Researcher: The target is the RNA-binding S4 domain-containing protein from Raineyella: MQSTSGPRTPGQDPQDTPPGAADDPISSAADEQTIKLGQFLKWANLAESGAEARELVQGGYVRVDGEVETRRGRHLHVGQQVTLAYPGEDEITVVVEDL

The starting antibody Fv, numbered sequentially along each chain, is: VH: EVKLEESGGGLVQPGRSMKLSCVASGFYNGYVDFNWVRQSPEKGLEWIAQIEEFDDDVETYYSDSVKGRFTISRDDSKSSVYLQMKNLRSEDMGIYYCTWKFGRETNWGQGTSVTVSS VL: DVVMTQTPLSLPVSLGDQASISCRSSQSNESNVSGDPLHWYLQKPGQSPKLLIHRASSRASGVPDRFSGSGSGTDFTLKISRVEAEDLGVYFCSQRHSSPQTFGGGTKLELK

This is the structural model for those sequences.
């Protein structure tokens, strides 16, 4: 699982993560990288697959900065809060820290 | 309720090929996550391959032990998932399960047995 | 790969006993932003595994409340408050916090 390096950039990390950064035409340090909500749920281990992430988001169990978000393609920025409130589980809030 | 039924296993000689099938009956859409997991006395349960489908792409993933030799695929018109296994080795022997993950729930088929013997 | 070590390998019980099964992972969830995708399965004789507990502590649909899971980091426990005949079989833990998903070697719950 490791011909690429790094925890974070397309093609450099052991995860089979879609290259979200390839959707951002600007690569300057002043332009924050983003991650889509569905990808973030997988990355943060709140969901184990894209299909699970979609079910959680479309089911209304996920909030971004306190508001229910049903679009798994919503871009997240550093500092935003993602809350998963699934029935039968304790709520989990995760802050987007490193992209 | 989704039910999974595997087929296509049997006896095969080393170096040969075999194709496994998994038919899903019941509710099905393109947002589910299919996996193949095998079970052998020597290695226990071992994840093999995954296929998942988003709106715009199908993504596949493989364990290092099978990468380059096995191919997972799906045919939505037949509600089926396949595992094409090429260049089979003795360490590939075991019971192969198809798994379905929908939200937090995971279902397993009953398995199909693969015996690799000369 | 993350190695999942289960103890004991075999757990002989009488019906009605409390049972406790341990699962230890060789490394913890490297993402420090979420809980533990540690799952428990039961495989009854002649059957495929079935999910009992997901994410360390949440019971899957239809699983009786005599089953409970706990733990975090590298140490996880499955408890059965009163063993019934239908609970006999092999219990597996699995982790999905690090690719690839890996499974423990199993704990056989069997009658004395």
């Amino acid at each position: 699982m490791q011909s690429t390096s790094g925890p974070r950039t397309p093609g450099q990390d052991p995860q089979d993560t879609p290259p979200g950064a390839a959707d951002d035409p600007i690569s300057s340090a002043a332009d924050e990288q983003t991650i889509k909500l569905g990808q973030f749920l997988k990355w943060a281990n709140l969901a184990e697959s894209g299909a699970e992430a979609r079910e959680l988001v479309q089911g209304g169990y996920v909030r971004v900065d306190g508001e229910v978000e049903t679009r798994r393609g919503r871009h997240l920025h550093v500092g935003q809060q993602v809350t998963l409130a699934y029935p039968g589980e304790d709520e989990i809030t995760v802050v987007v820290e490193d992209l | 309720e989704v039910k999974l039924e595997e087929s296509g296993g049997g006896l095969v000689q080393p170096g040969r090929s075999m194709k496994l099938s998994c038919v899903a009956s019941g509710f099905y859409n393109g947002y589910v996550d299919f996996n193949w997991v095998r079970q052998s006395p020597e290695k226990g349960l071992e994840w093999i391959a995954q296929i998942e489908e988003f709106d715009d792409d199908v993504e596949t993933y493989y364990s290092d032990s099978v990468k380059g030799r096995f191919t997972i695929s799906r045919d939505d018109s037949k509600s089926s998932v396949y595992l094409q296994m090429k260049n089979l080795r003795s360490e590939d022997m075991g019971i192969y399960y198809c798994t379905w993950k929908f939200g937090r729930e995971t279902n397993w088929g009953q398995g199909t047995s693969v015996t690799v013997s000369s | 790969d993350v190695v999942m070590t289960q103890t004991p390998l075999s757990l002989p019980v009488s019906l009605g006993d409390q049972a406790s099964i341990s699962c230890r992972s060789s490394q913890s969830n490297e993402s420090n932003v979420s809980g533990d995708p540690l799952h428990w399965y039961l495989q009854k004789p002649g059957q495929s595994p079935k999910l009992l507990i997901h994410r360390a502590s949440s019971r899957a649909s239809g699983v009786p409340d005599r089953f409970s899971g706990s733990g975090s980091g590298t140490d996880f426990t499955l408890k059965i408050s009163r063993v019934e005949a239908e609970d006999l079989g092999v219990y597996f833990c699995s982790q999905r916090h690090s690719s690839p998903q890996t499974f423990g070697g199993g704990t056989k719950l069997e009658l004395k």

Modeller: All structures and binding outcomes here are computed predictions, and none has been measured.

Researcher: The first trial is heavy-chain E52Y in CDR-H2. The glutamate forms a salt bridge with target Lys42 and a hydrogen bond to the backbone of target Gly50. What happens?

Modeller: The mutation is predicted to be damaging, and no reliable pose emerges. Tyrosine removes the charge and is probably too bulky this close to the target backbone.

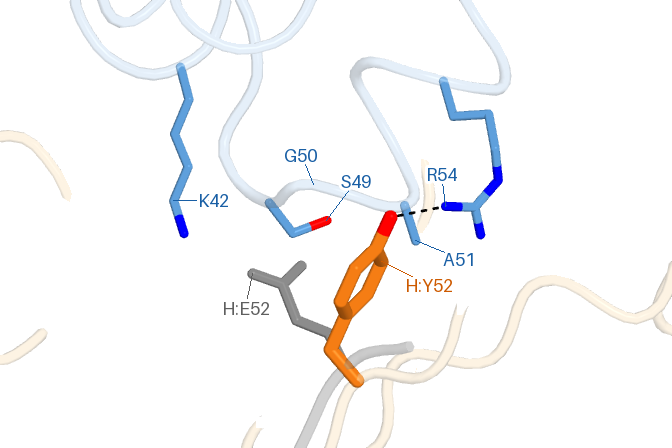
Heavy-chain E52Y, with the old side chain gray, the new one orange, and target residues including Lys42 and Gly50 blue. Throughout, dashed lines are the polar contacts of just the one model drawn; the description keeps to bonds found in a majority of the models.

Researcher: What about light-chain S58N in CDR-L2, where serine grazes target Gly88 and Glu89?

Modeller: It is predicted to be tolerated, without a gain, so it is not kept. Asparagine rests against target Glu89, a contact that apparently adds little.

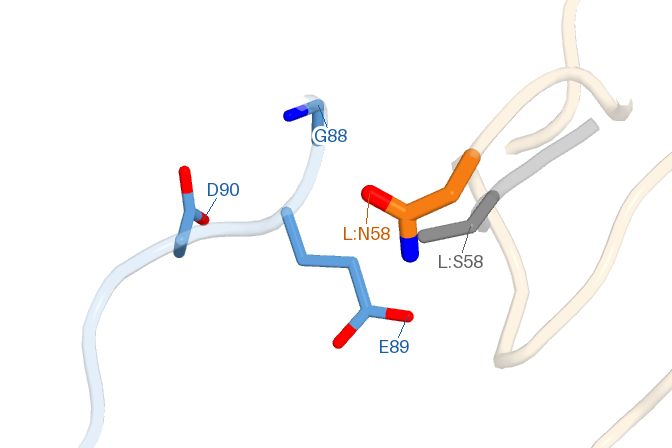
Light-chain S58N beside target Gly88, Glu89 and Asp90.

Researcher: And heavy-chain V32Q/R104S with light-chain S34G? Arg104, in CDR-H3, forms salt bridges with target Glu52 and Glu89, hydrogen-bonds to the target's Leu46 backbone and lies against its Tyr86. Val32 only brushes target Ala51, and Ser34 target Asn45 and Leu46.

Modeller: The predicted effect is negative, with no dependable pose. Losing a positive charge between two target carboxylates is a plausible cause, though the mutations are not separated.

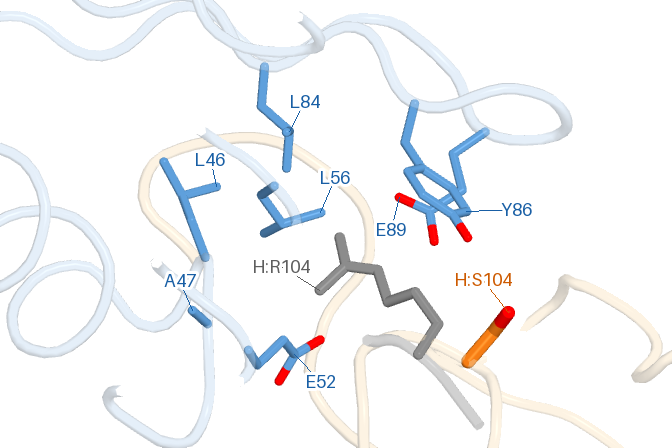
Heavy-chain R104S overlaid on the earlier pose, near target Glu52, Tyr86 and Glu89.

Researcher: How does light-chain S34N fare alone, given that this CDR-L1 serine hardly reaches target Asn45 and Leu46?

Modeller: The modelled interaction gets weaker, and the placement becomes uncertain. Those faint contacts do not explain it; a larger side chain may disturb the loop.

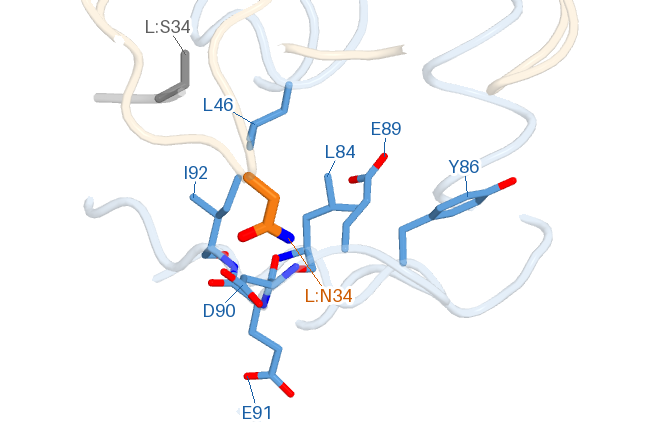
Light-chain S34N overlaid on the earlier pose, near target Leu46 and Ile92.

Researcher: Next comes heavy-chain F102L/R104Y with light-chain V33A. Phe102 lies against target Glu55, Arg104 bridges target Glu52 and Glu89, and Val33 meets target Val94.

Modeller: This is expected to reduce affinity, and no pose is trustworthy. Tyrosine cannot replace the salt bridges, and the smaller hydrophobic residues may give up packing.

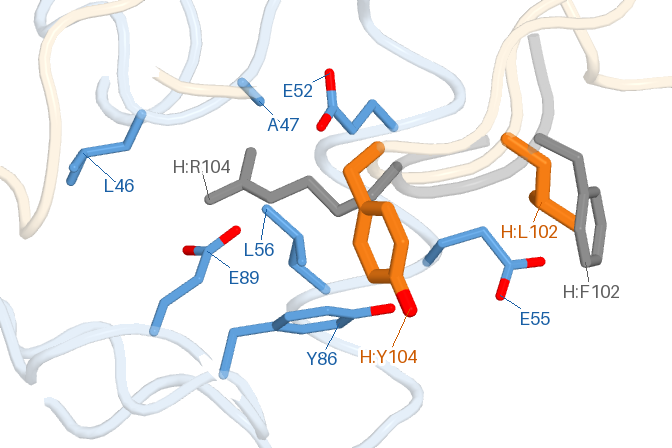
Heavy-chain F102L/R104Y overlaid on the earlier pose, near target Glu52, Glu55 and Glu89.

Researcher: What of heavy-chain Y31Q/K101H with light-chain S34L? Tyr31, in CDR-H1, packs and hydrogen-bonds with target Arg54. Lys101 pairs with target Glu48 and Glu52, while Ser34 skims the surface.

Modeller: The combination is predicted to be damaging and leaves the binding geometry unresolved. Mostly neutral histidine probably suits those glutamates poorly, but either other mutation could contribute.

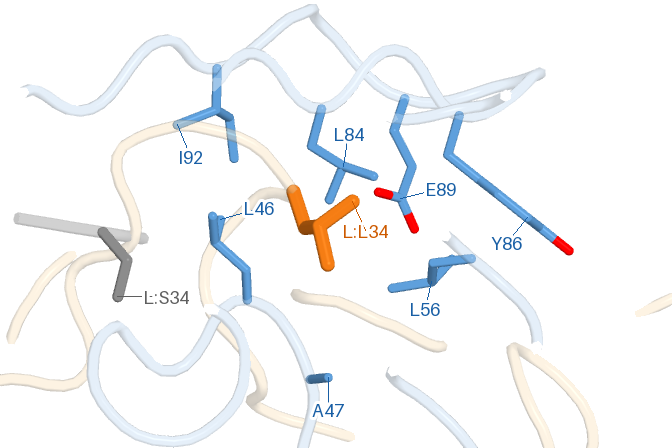
Light-chain S34L overlaid on the earlier pose, near target Leu46, Tyr86 and Ile92.

Researcher: And heavy-chain K101R/R104I with light-chain S99K? Both heavy-chain residues pair with target glutamates; Ser99, in CDR-L3, has no lasting contact.

Modeller: The predicted effect is negative, again without a settled pose. Arginine preserves the charge at 101, so I suspect its loss at 104, although nothing isolates that.

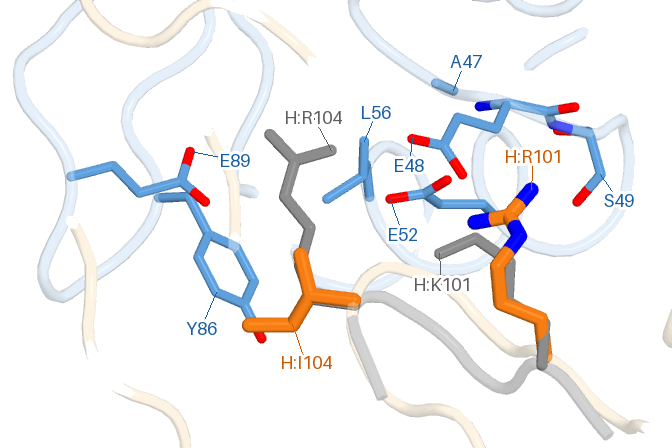
Heavy-chain K101R/R104I overlaid on the earlier pose, near target Glu48, Glu52 and Glu89.

Researcher: Take heavy-chain Y31Q with light-chain N29E/V33L. Tyr31 engages target Arg54, Asn29 hydrogen-bonds to target Asn45, and Val33 touches target Val94.

Modeller: The modelled interaction weakens, so the starting design remains the running best. With no reliable pose, the cause is open: the lost ring, the added charge or the larger leucine could each matter.

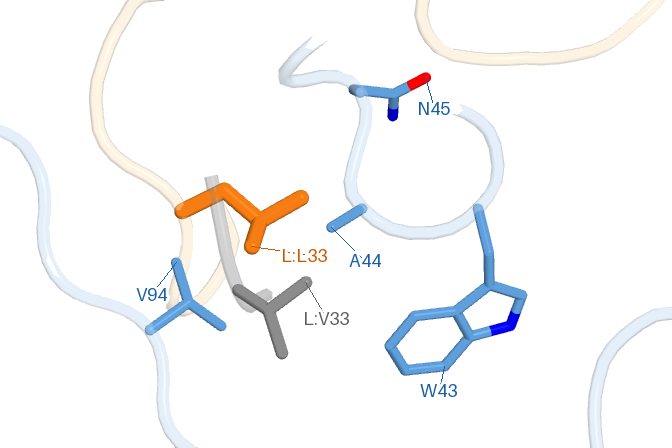
Light-chain V33L near target Ala44 and Val94.

Researcher: What does heavy-chain E52D do? It shortens the glutamate that reaches target Lys42 and Gly50.

Modeller: It is predicted to be advantageous and becomes the running best. Aspartate gives up the salt bridge, but sits against target Ser49 and hydrogen-bonds to the backbone of target Gly50 and Ala51. The shorter carboxylate seems well placed for the amide groups exposed at the start of that helix.

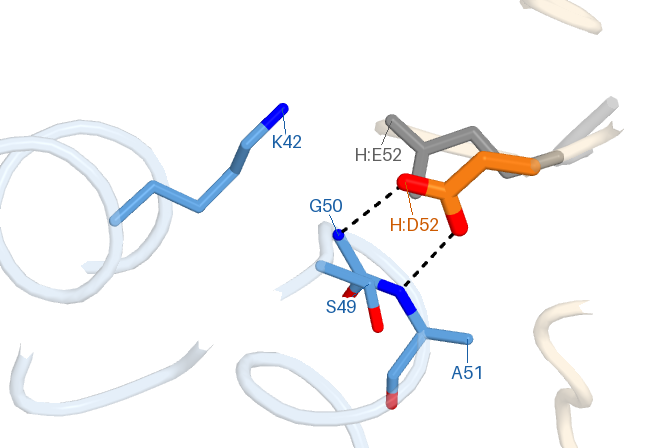
Heavy-chain E52D beside target Ser49, Gly50 and Ala51.

Researcher: On that background, consider heavy-chain Y31N/F54Y/D55N. Tyr31 now contacts target Arg54 and Glu55, Phe54 rests on target Gln39, and Asp55 pairs with target Lys36.

Modeller: The predicted effect is neutral, and the running best stands. In a shifted pose, Asn31 hydrogen-bonds to target Arg54, Glu55 and Gln58, and Tyr54 to target Gln39, while Asn55 loses the salt bridge. Gains and losses may cancel.

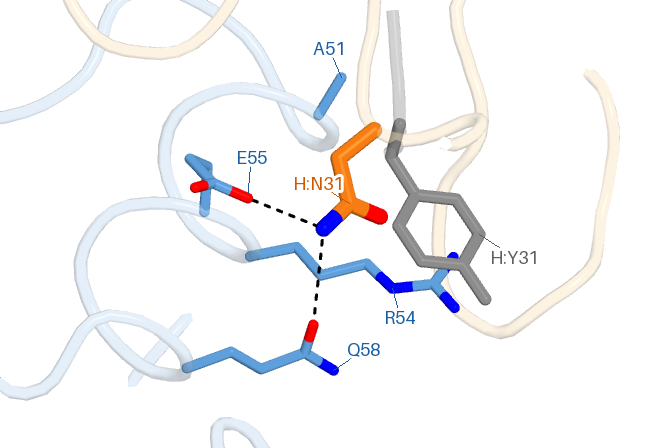
Heavy-chain Y31N near target Arg54, Glu55 and Gln58.

Researcher: How about heavy-chain F54N with light-chain N32G/G35V? Phe54 lies against target Gln39, and neither CDR-L1 residue contacts the target consistently.

Modeller: This is expected to enhance affinity greatly, and all three mutations join the running best. Asn54 hydrogen-bonds to target Lys42. Val35 packs against target Asn45 and bonds to it through its own backbone, while light-chain Asn29 and Arg55 lose their bonds to that residue. Heavy-chain Tyr31 gains packing against target Glu55. Gly32 may help the loop settle, but no single mutation can be credited.

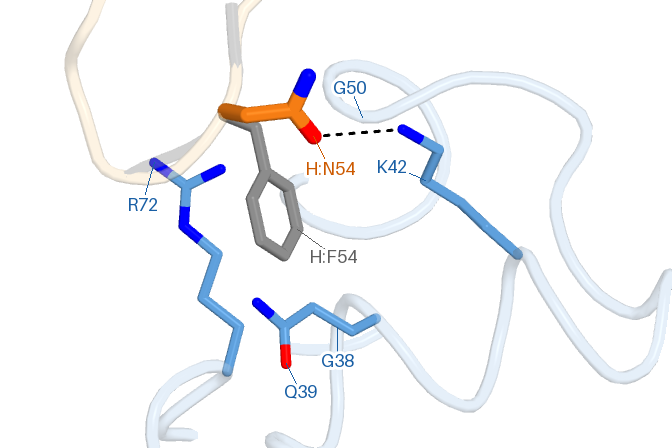
Heavy-chain F54N near target Gln39 and Lys42.

Researcher: Then heavy-chain Y31D/E53Y with light-chain S34L? Tyr31 covers target Ala51, Arg54 and Glu55. Glu53 pairs with target Arg54 and Arg72 and shares a backbone hydrogen bond with target Ala51. Ser34 now has no stable contact.

Modeller: The modelled interaction gets much weaker. The pose moves, and Asp31 pairs with target Arg54 but sits near the like-charged target Glu55. Tyr53 merely leans on target Arg54, and heavy-chain Phe102 loses much of its packing. Repulsion and the lost Glu53 salt bridges probably outweigh the contacts regained elsewhere in CDR-H3.

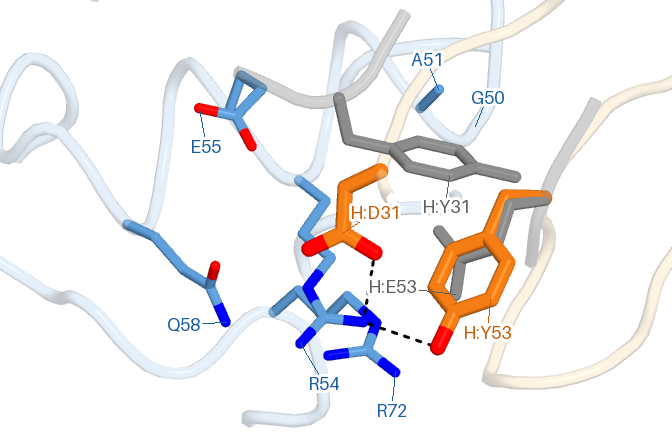
Heavy-chain Y31D/E53Y near target Arg54, Glu55 and Arg72.

Researcher: What about heavy-chain F102L with light-chain V33N/R96K? Phe102 nestles among target Glu52, Glu55, Leu56 and Tyr86. Val33 touches target Ala44 and Val94, and Arg96 pairs with target Glu48.

Modeller: Together they are predicted to be damaging. In the altered pose, Lys96 keeps the salt bridge, but Leu102 reaches only target Glu55, and Asn33 trades its packing for a hydrogen bond to the target's Ala44 backbone. Reduced hydrophobic contact is a likely reason.

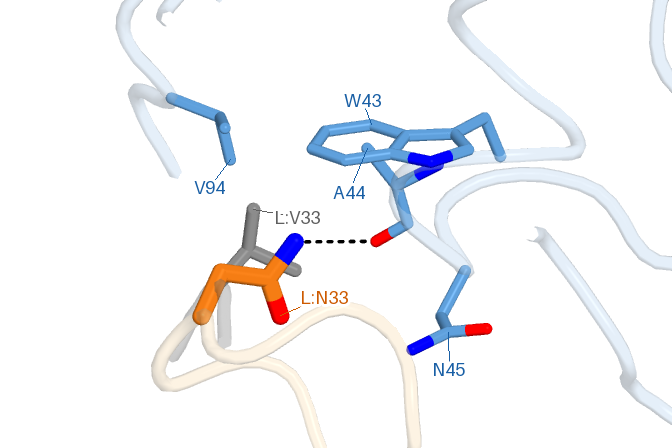
Light-chain V33N near target Ala44 and Val94, with the old binder overlaid on the new pose.

Researcher: And heavy-chain D52Y, replacing the aspartate that bonds to the backbone of target Gly50 and Ala51?

Modeller: The predicted effect is strongly negative, with no credible pose. As with E52Y, the ring probably neither fits nor replaces the carboxylate's hydrogen bonds.

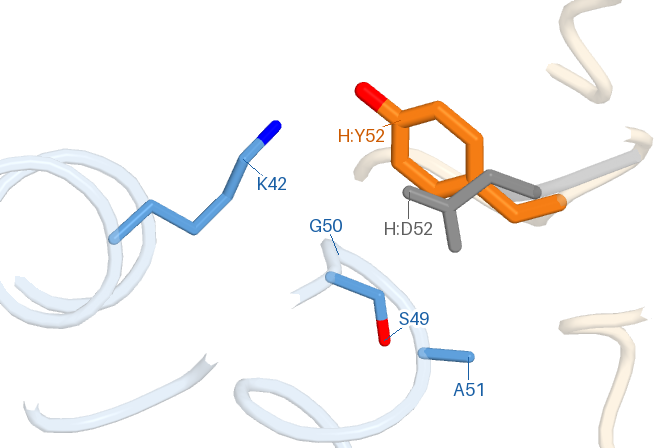
Heavy-chain D52Y overlaid on the earlier pose, near target Gly50 and Ala51.

Researcher: What follows from heavy-chain Y31F/D33K/F102S? Tyr31 and Phe102 both lie along the target helix carrying Glu55, and Asp33 hydrogen-bonds to target Ser49.

Modeller: Affinity is expected to fall sharply, and the complex cannot be placed reliably. Charge reversal at 33 and loss of the ring at 102 seem likelier causes than the missing hydroxyl at 31, though their effects are not separable.

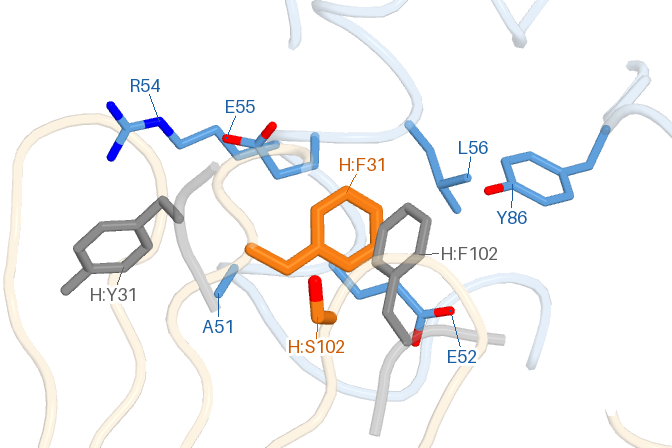
Heavy-chain Y31F/F102S overlaid on the earlier pose, near target Arg54, Glu55 and Tyr86.

Researcher: What about heavy-chain Y31D alone, replacing the ring over target Ala51, Arg54 and Glu55?

Modeller: It is predicted to be highly damaging. Aspartate gains a salt bridge to target Arg54, but the pose shifts: heavy-chain Asn54 loses target Lys42, and heavy-chain Phe102 loses target Glu52 and Leu56. Since asparagine was tolerated here in an earlier combination, negative charge near target Glu55 may matter alongside the lost packing.

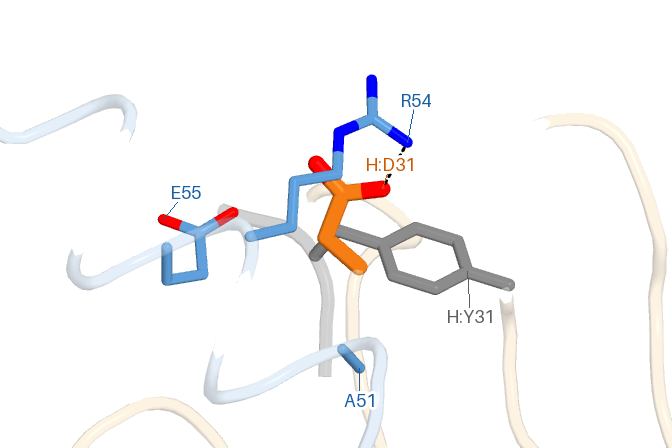
Heavy-chain Y31D beside target Ala51, Arg54 and Glu55.

Researcher: Which design is best overall?

Modeller: The one carrying heavy-chain E52D/F54N and light-chain N32G/G35V, whose modelled interaction is far stronger than at the start, with a confidently predicted interface: VH: EVKLEESGGGLVQPGRSMKLSCVASGFYNGYVDFNWVRQSPEKGLEWIAQIDENDDDVETYYSDSVKGRFTISRDDSKSSVYLQMKNLRSEDMGIYYCTWKFGRETNWGQGTSVTVSS VL: DVVMTQTPLSLPVSLGDQASISCRSSQSNESGVSVDPLHWYLQKPGQSPKLLIHRASSRASGVPDRFSGSGSGTDFTLKISRVEAEDLGVYFCSQRHSSPQTFGGGTKLELK

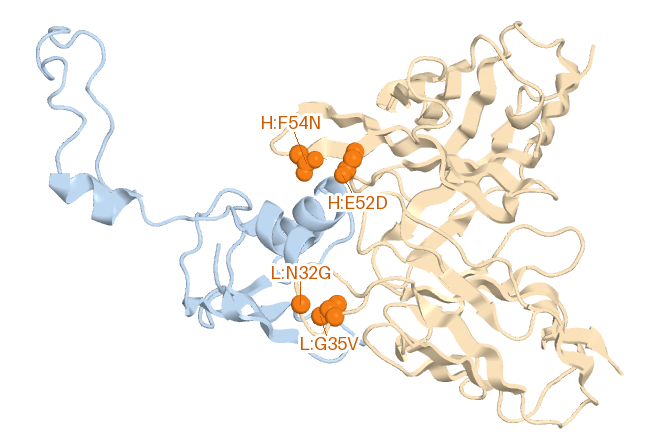
The whole final complex, with the target pale blue, the binder pale orange and the mutated side chains as orange spheres.

Researcher: So what does this target want from a binder?

Modeller: On the heavy chain, the predictions favor a short carboxylate at 52 facing the backbone of target Gly50 and Ala51, with Asp33 at target Ser49 and Asn54 at target Lys42. They favor aromatic residues at 31 and 102 along the target helix. Charges are complementary: acids at 53, 55 and 56 face the target's Lys36, Arg54 and Arg72, while bases at 101 and 104 meet its Glu48 and Glu89.

On the light chain, they favor valines at 33 and 35 against target Ala44, Val94 and Asn45, alongside Gly32, with His39 and Arg96 holding target Glu48. Many of these preferences rest on combined mutations or on contacts alone.

Single mutations argue against tyrosine at heavy-chain 52, aspartate at heavy-chain 31 and asparagine at light-chain 34. The combinations also discourage removing CDR-H3's positive charges or trading hydrophobic packing for an isolated polar contact.